The target was a single-stranded DNA-binding protein from Flavobacteriia, or possibly one domain of it: MKVQQMNHVNLIGQMSSAPTFVELDGGKRIARFSLSTKESYLDDEGNTKNAKNWHKVTAWGKWVPVLEQLGAKGQALAIEGRLRSRFYNANGKRQSFTEIEINDLVIL

The starting binder was a nanobody of 123 residues: QVQLQESGGGLVQAGGSLRLSCTASGRTDSIYFMGWFRQAPGKDREFVAAIDWLDGSTDNAGSVKGRFTISRDNAKNTVYLQMNSLKPEDTAVYYCAATEPNLDDTELVWDYWGQGTQVTVSS

Structure prediction before any mutation:
Amino acid sequence: MKVQQMNHVNLIGQMSSAPTFVELDGGKRIARFSLSTKESYLDDEGNTKNAKNWHKVTAWGKWVPVLEQLGAKGQALAIEGRLRSRFYNANGKRQSFTEIEINDLVIL
Amino acid sequence: QVQLQESGGGLVQAGGSLRLSCTASGRTDSIYFMGWFRQAPGKDREFVAAIDWLDGSTDNAGSVKGRFTISRDNAKNTVYLQMNSLKPEDTAVYYCAATEPNLDDTELVWDYWGQGTQVTVSS
Repeated sequence: MKVQQMNHVNLIGQMSSAPTFVELDGGKRIARFSLSTKESYLDDEGNTKNAKNWHKVTAWGKWVPVLEQLGAKGQALAIEGRLRSRFYNANGKRQSFTEIEINDLVIL
Repeated sequence: QVQLQESGGGLVQAGGSLRLSCTASGRTDSIYFMGWFRQAPGKDREFVAAIDWLDGSTDNAGSVKGRFTISRDNAKNTVYLQMNSLKPEDTAVYYCAATEPNLDDTELVWDYWGQGTQVTVSS
């Protein structure tokens, strides 16, 4: 029986900050960065308007040294990945946020 | 592996202000979120505020909303808690804390804690 669920994200944008690196137990490292995406559209009056969104992105494995060497604010990237919910406990309640965990990354 | 040291506590009159600092040392490249908790005498430790080390986005407990502001200086590996309009019920030991994610879990656990700094608000 096939699962009908999908979690897949493709974005092309630019880094809005230099990456930060987090070292986990066992010596694994992840890179975190914010990716901005901009969309242009016409409003009801024909004026060009822009919408800009920021996305928290995590990368690990072979991408960490790539981002360490080449990642910088303004760097254009294409990413493929999945949404991942994370949370921490705050007075017995979950405070959640969303990250994109990449599967693939292309420096543009 | 991360050591946290708070400073800035003390005695202040109601309506006053204090700024707490917490400096991280050691494996500081393991920090994901930092935050502040407090524990008043005879009460459980409670969450006060948190900040995402990546982009500075913040969350505050409702009891301190509008009065306390968490901020960071990544270059100094330091988080701050600006406490304004202090009330006697804010009297507590304030603890700095930091998270490190487990790759297999969605939960960020508060793994690292400082020794605490006393804040006393007199009426």

The site lay mostly on the target's strands. It offered an aliphatic patch (Val22, Leu24, Ile30), an aromatic group (Phe87, Tyr88, Phe97) and several positive charges (Arg32, Lys56, Arg84, Arg86). Residues are numbered sequentially along each chain, not by an antibody scheme, and every substitution was in the binder. All structures and effects on binding described here came from a prediction model, not from experiments.

The first variant carried A50Q in CDR2, where the small Ala50 had rested against the target's Tyr88. It was predicted to bind much more weakly than the starting design and could not be placed reliably on the target. There was probably too little room beside the ring for a longer, polar side chain.

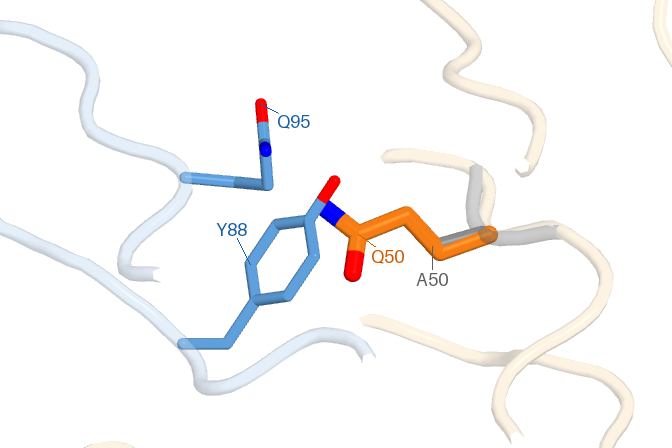
A50Q overlaid on the earlier pose near target Tyr88 and Gln95, with the old side chain gray, the new one orange and target residues blue. In every panel, a dashed line is a polar contact in that particular model; the text follows the consensus of the predictions, so the two can differ.

D52E lengthened a CDR2 aspartate that formed salt bridges with the target's Arg32 and Lys56. Predicted binding hardly changed, so the starting design remained the running best. Glu52 kept both bridges, suggesting that the charge mattered more than its exact reach.

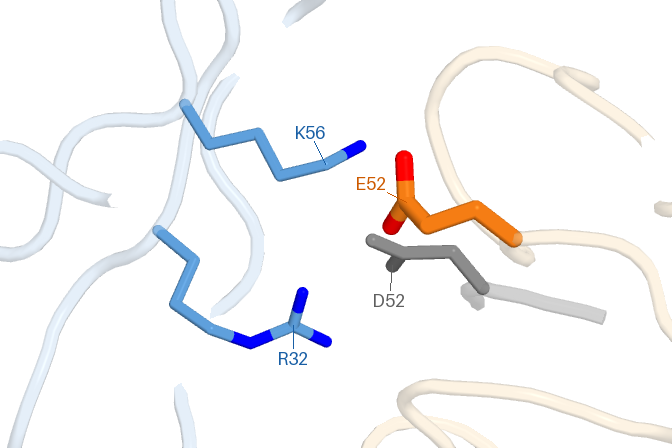
D52E beside target Arg32 and Lys56.

In CDR3, L108E replaced a leucine that lay against the target's Phe97 and shared a backbone hydrogen bond with its Phe87. The modelled interaction got far weaker, and no dependable pose emerged. Burying a carboxylate against an aromatic surface was the likely cost, since it would lose water without gaining a partner.

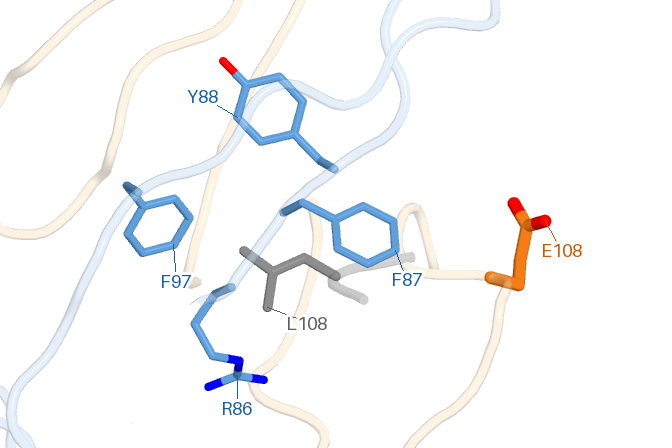
L108E overlaid on the earlier pose, with target Phe87, Tyr88 and Phe97.

T106D changed a CDR3 threonine that touched the target's Phe87 and bonded to it backbone to backbone. The substitution was predicted to strengthen binding, and this variant became the running best. Asp106 kept both contacts and added a salt bridge to the target's Arg84, although the gain may have owed as much to removing threonine as to adding charge.

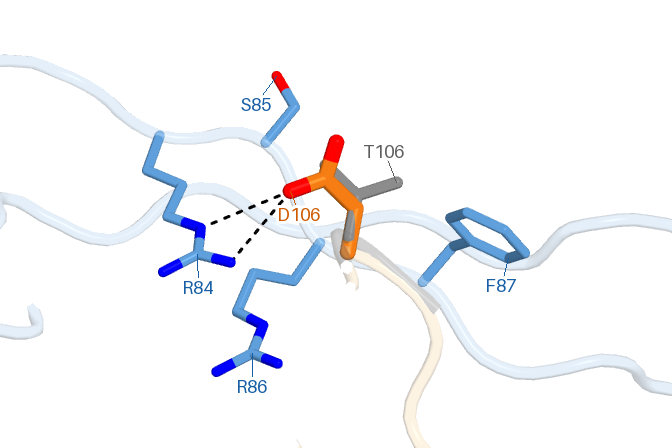
T106D alongside the target strand from Arg84 to Phe87.

With Asp106 in place, S30I and P101V were made together. Ser30 in CDR1 had only grazed the target's Val22 and Glu23, while Pro101 in CDR3 sat on its Val22 and Leu24. The variant was predicted to bind more tightly, and both substitutions joined the running best.

The binder's Ile30 just brushed target Val22, whereas Val101 fitted against target Val22 and Ile30. The binder's Asp55 gained a salt bridge to target Lys56, and its Asp29 lost both a backbone bond and a like-charge encounter with target Glu23. Better packing or less repulsion could have helped, but neither substitution could be credited alone.

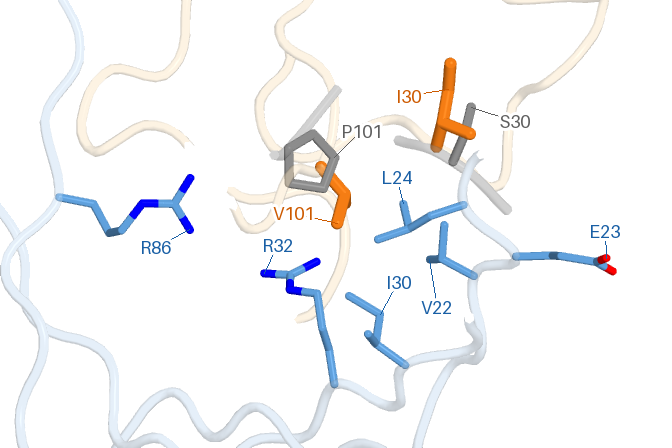
S30I and P101V with target Val22, Glu23, Leu24 and Ile30.

The next variant paired F33G with D106I. The binder's Phe33, in CDR1, had lain against target Tyr88 and Phe97, and Asp106 had engaged target Arg84 and Phe87. The pair was predicted to weaken binding greatly, leaving no trustworthy pose. Removing the ring plausibly opened a cavity, though this variant alone could not separate the two effects.

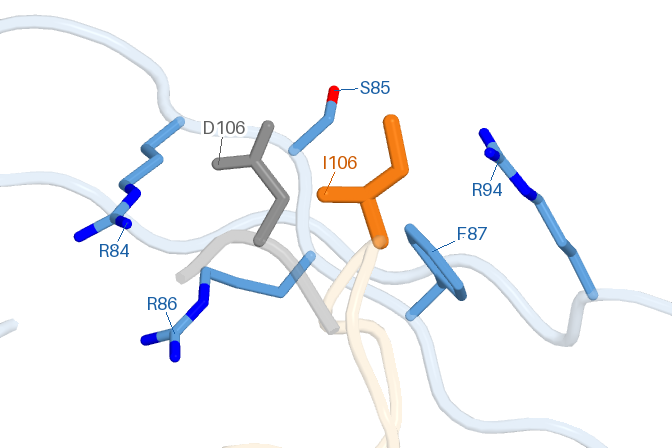
D106I overlaid on the earlier pose, near target Arg84, Phe87 and Arg94.

D105T altered a CDR3 residue that made backbone hydrogen bonds with the target's Arg84 and Arg86. The modelled interaction got weaker. Thr105 kept those bonds, and Val101 gained contact with target Leu24, so the contacts did not explain the loss. A negative charge near two arginines may have helped without forming a salt bridge.

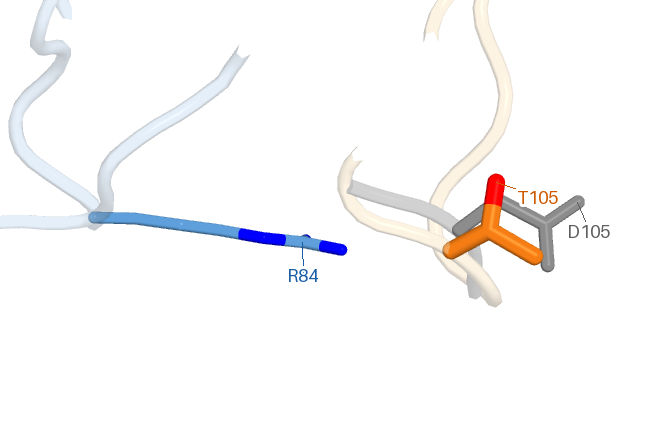
D105T next to target Arg84.

D29G was combined with L103I. Asp29 in CDR1 had skimmed target Phe21, Val22 and Glu23, while Leu103 in CDR3 nestled against target Leu24, Lys28 and Ile30 and made a backbone bond to Arg84. This variant was predicted to bind much more weakly. Ile103 exchanged target Lys28 for Trp60, Gly29 no longer reached target Glu23, and the binder's Arg27 gained a salt bridge to target Asp25. These shifts offered no clear explanation, though glycine may have loosened CDR1 or the branched isoleucine strained CDR3.

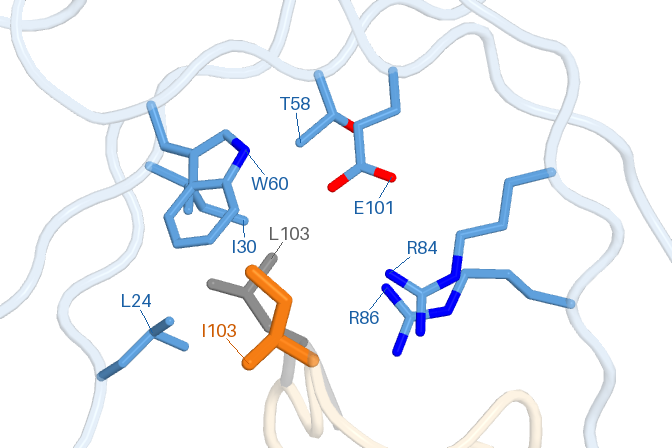
L103I among target Leu24, Ile30, Trp60 and Arg84.

D29S changed the same lightly engaged aspartate, this time alongside E107N, at a CDR3 glutamate that leaned on target Phe87. Together they were predicted to weaken binding. Ser29 stayed peripheral, Asn107 traded the ring contact for a hydrogen bond to target Arg94, and Asp105 lost its backbone bond to target Arg84. Removing two acids near a basic site may have contributed.

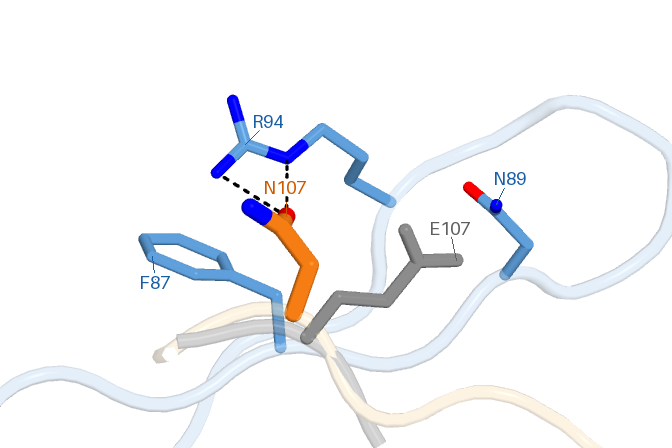
E107N with target Phe87, Asn89 and Arg94.

Y32E replaced a CDR1 tyrosine that lay across the target's Arg32, Phe97 and Glu99 and hydrogen-bonded to that glutamate. The modelled interaction stayed about as strong, and the substitution was not kept. Glu32 formed salt bridges with target Arg32 and Arg86 but sat near the like charge of Glu99, while the binder's Asp52 and Asp55 each lost a bridge. Gains and losses probably cancelled.

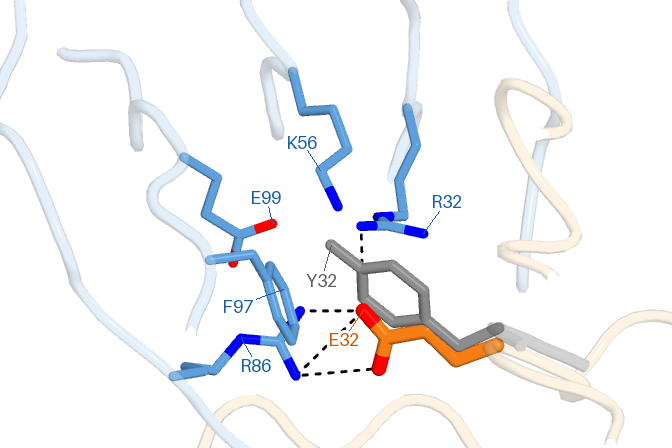
Y32E among target Arg32, Arg86, Phe97 and Glu99.

R27I exchanged a CDR1 arginine that hydrogen-bonded to the backbone of target Glu23. The variant was predicted to bind far more weakly. Ile27 found no steady contact, which suggested that the long, polar arginine had tethered this edge of the interface in a way that a shorter hydrocarbon could not.

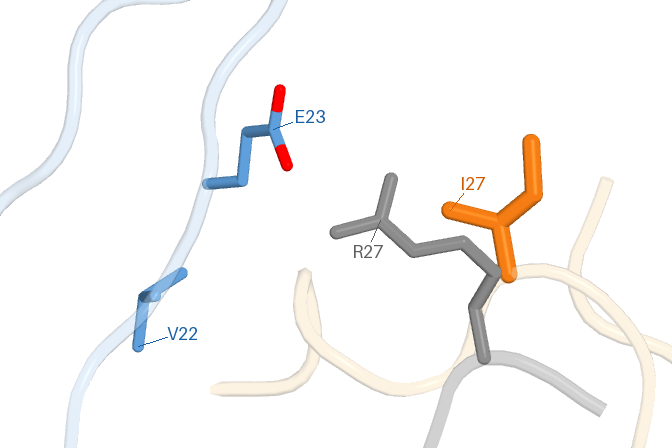
R27I near target Val22 and Glu23.

In CDR2, L54F and S57M came together. Leu54 had touched the target's Thr20, Arg32 and Phe33, and Ser57 had hydrogen-bonded to its Lys56. Predicted binding was essentially unchanged, and neither was carried forward. Phe54 met the same three partners, while Met57 replaced the hydrogen bond with packing against the lysine, apparently an even exchange.

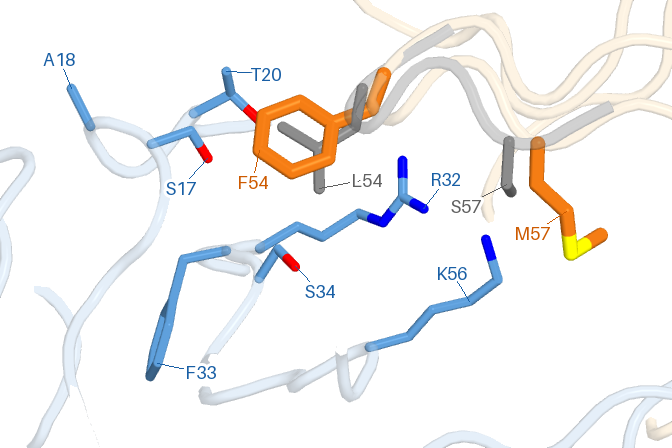
L54F and S57M with target Thr20, Arg32, Phe33 and Lys56.

D106L replaced the aspartate that bridged to target Arg84 and lay along target Phe87. The variant was predicted to bind about as tightly as the running best, which stayed in place. Leu106 lost the salt bridge but kept the backbone bond and ring contact, so the charge appeared dispensable.

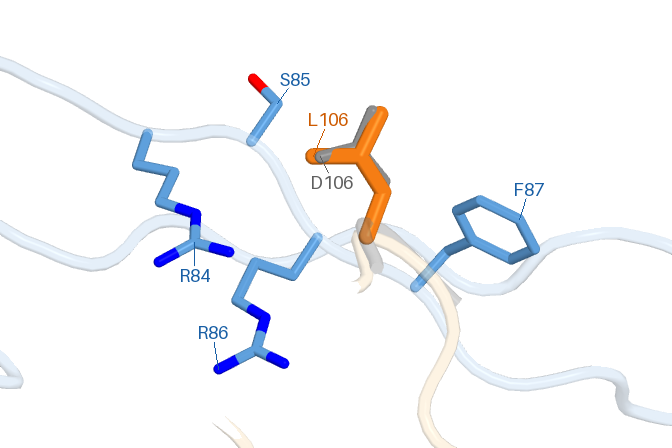
D106L beside target Arg84, Ser85, Arg86 and Phe87.

L103A shortened the leucine that contacted the target's Leu24, Lys28, Ile30 and Arg84. This made little difference to predicted binding, and leucine was retained. Ala103 kept only the contact with target Lys28 and the backbone bond to Arg84, implying that the extra hydrophobic bulk had contributed little.

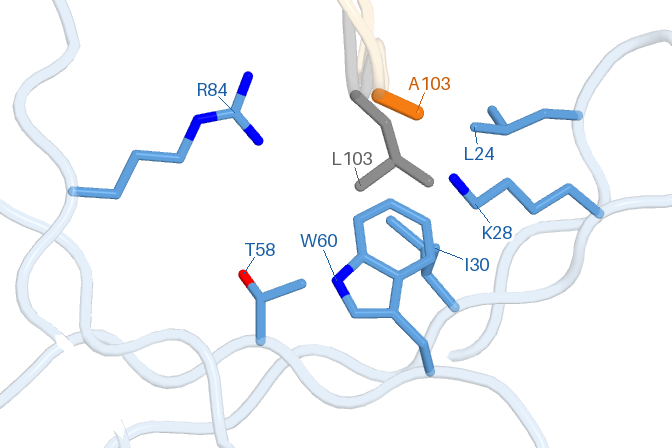
L103A facing target Leu24, Lys28, Ile30 and Arg84.

Y32F removed the hydroxyl through which the binder's Tyr32 bonded to target Glu99. The modelled interaction held roughly steady, and the running best stood. Phe32 still covered target Arg32, Phe97 and Glu99, so the ring seemed sufficient without the hydrogen bond.

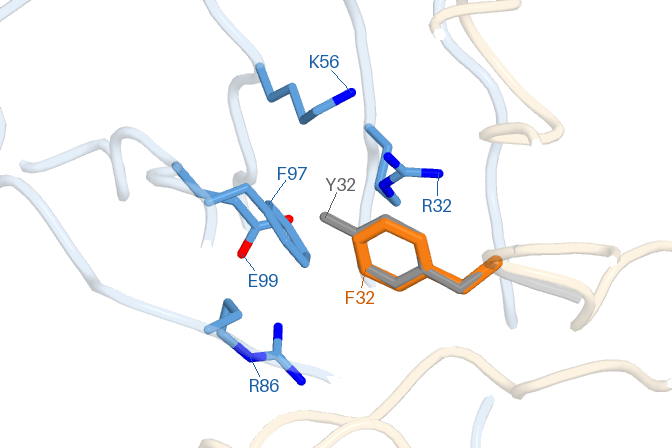
Y32F against target Arg32, Phe97 and Glu99.

D106I was then made alone, at the aspartate contacting target Arg84 and Phe87. Predicted binding remained much the same, and aspartate stayed. Like leucine, Ile106 gave up the bridge and preserved both contacts with target Phe87. This pointed to F33G as the likely cause of the large loss when the two were combined.

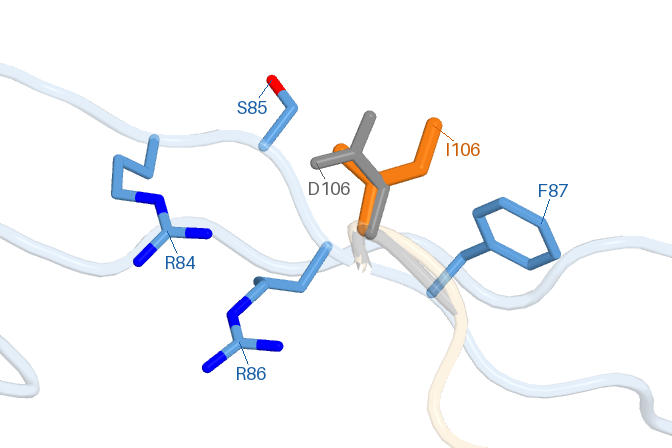
D106I along the target strand from Arg84 to Phe87.

D52K was paired with L103S. Asp52 had bridged the target's Arg32 and Lys56, and Leu103 had rested on its aliphatic patch. The modelled interaction got much weaker, with no reliable placement of the binder. Because position 103 had tolerated alanine, the likelier cause was a lysine facing two positive charges, although serine's contribution was not isolated.

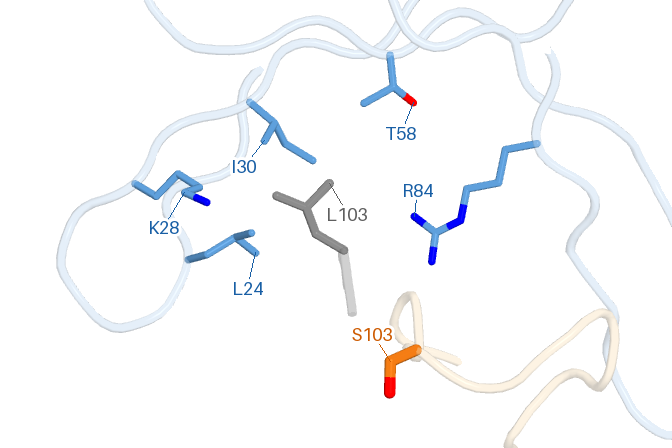
L103S overlaid on the earlier pose, near target Leu24, Lys28 and Ile30.

The best design overall carried S30I, P101V and T106D. It was predicted to bind much more tightly than the starting nanobody, with moderate confidence in the modelled interface.

Its sequence was: QVQLQESGGGLVQAGGSLRLSCTASGRTDIIYFMGWFRQAPGKDREFVAAIDWLDGSTDNAGSVKGRFTISRDNAKNTVYLQMNSLKPEDTAVYYCAATEVNLDDDELVWDYWGQGTQVTVSS

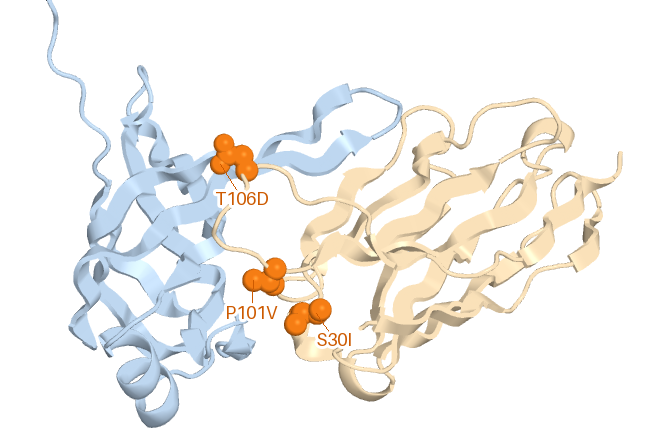
The final complex, with the target pale blue, the binder pale orange and the side chains from S30I, P101V and T106D as orange spheres.

Taken together, the predictions favored a binder that covered the target's Tyr88 and Phe97 with close-fitting nonpolar side chains: a small Ala50, a hydrophobic Leu108 and, by inference, an aromatic Phe33. They also favored an acid at binder position 52 facing target Arg32 and Lys56, Asp105 near target Arg84 and Arg86, and Arg27 reaching the backbone of target Glu23. The binder's Ile30 and Val101 were favored as a pair beside the aliphatic patch.

CDR3 followed the target strand from Arg84 to Phe87 through backbone hydrogen bonds, and aspartate, leucine and isoleucine served similarly at its position 106. Binder positions 32, 54 and 57 also had some latitude, and 103 accepted alanine. The predictions argued against a longer polar residue at 50, an acid at 108, and loss of Arg27 or Asp105. Stripping the ring from 33, placing a positive charge at 52, and replacing Asp29 or Glu107 also looked unfavorable, though that evidence came only from paired substitutions.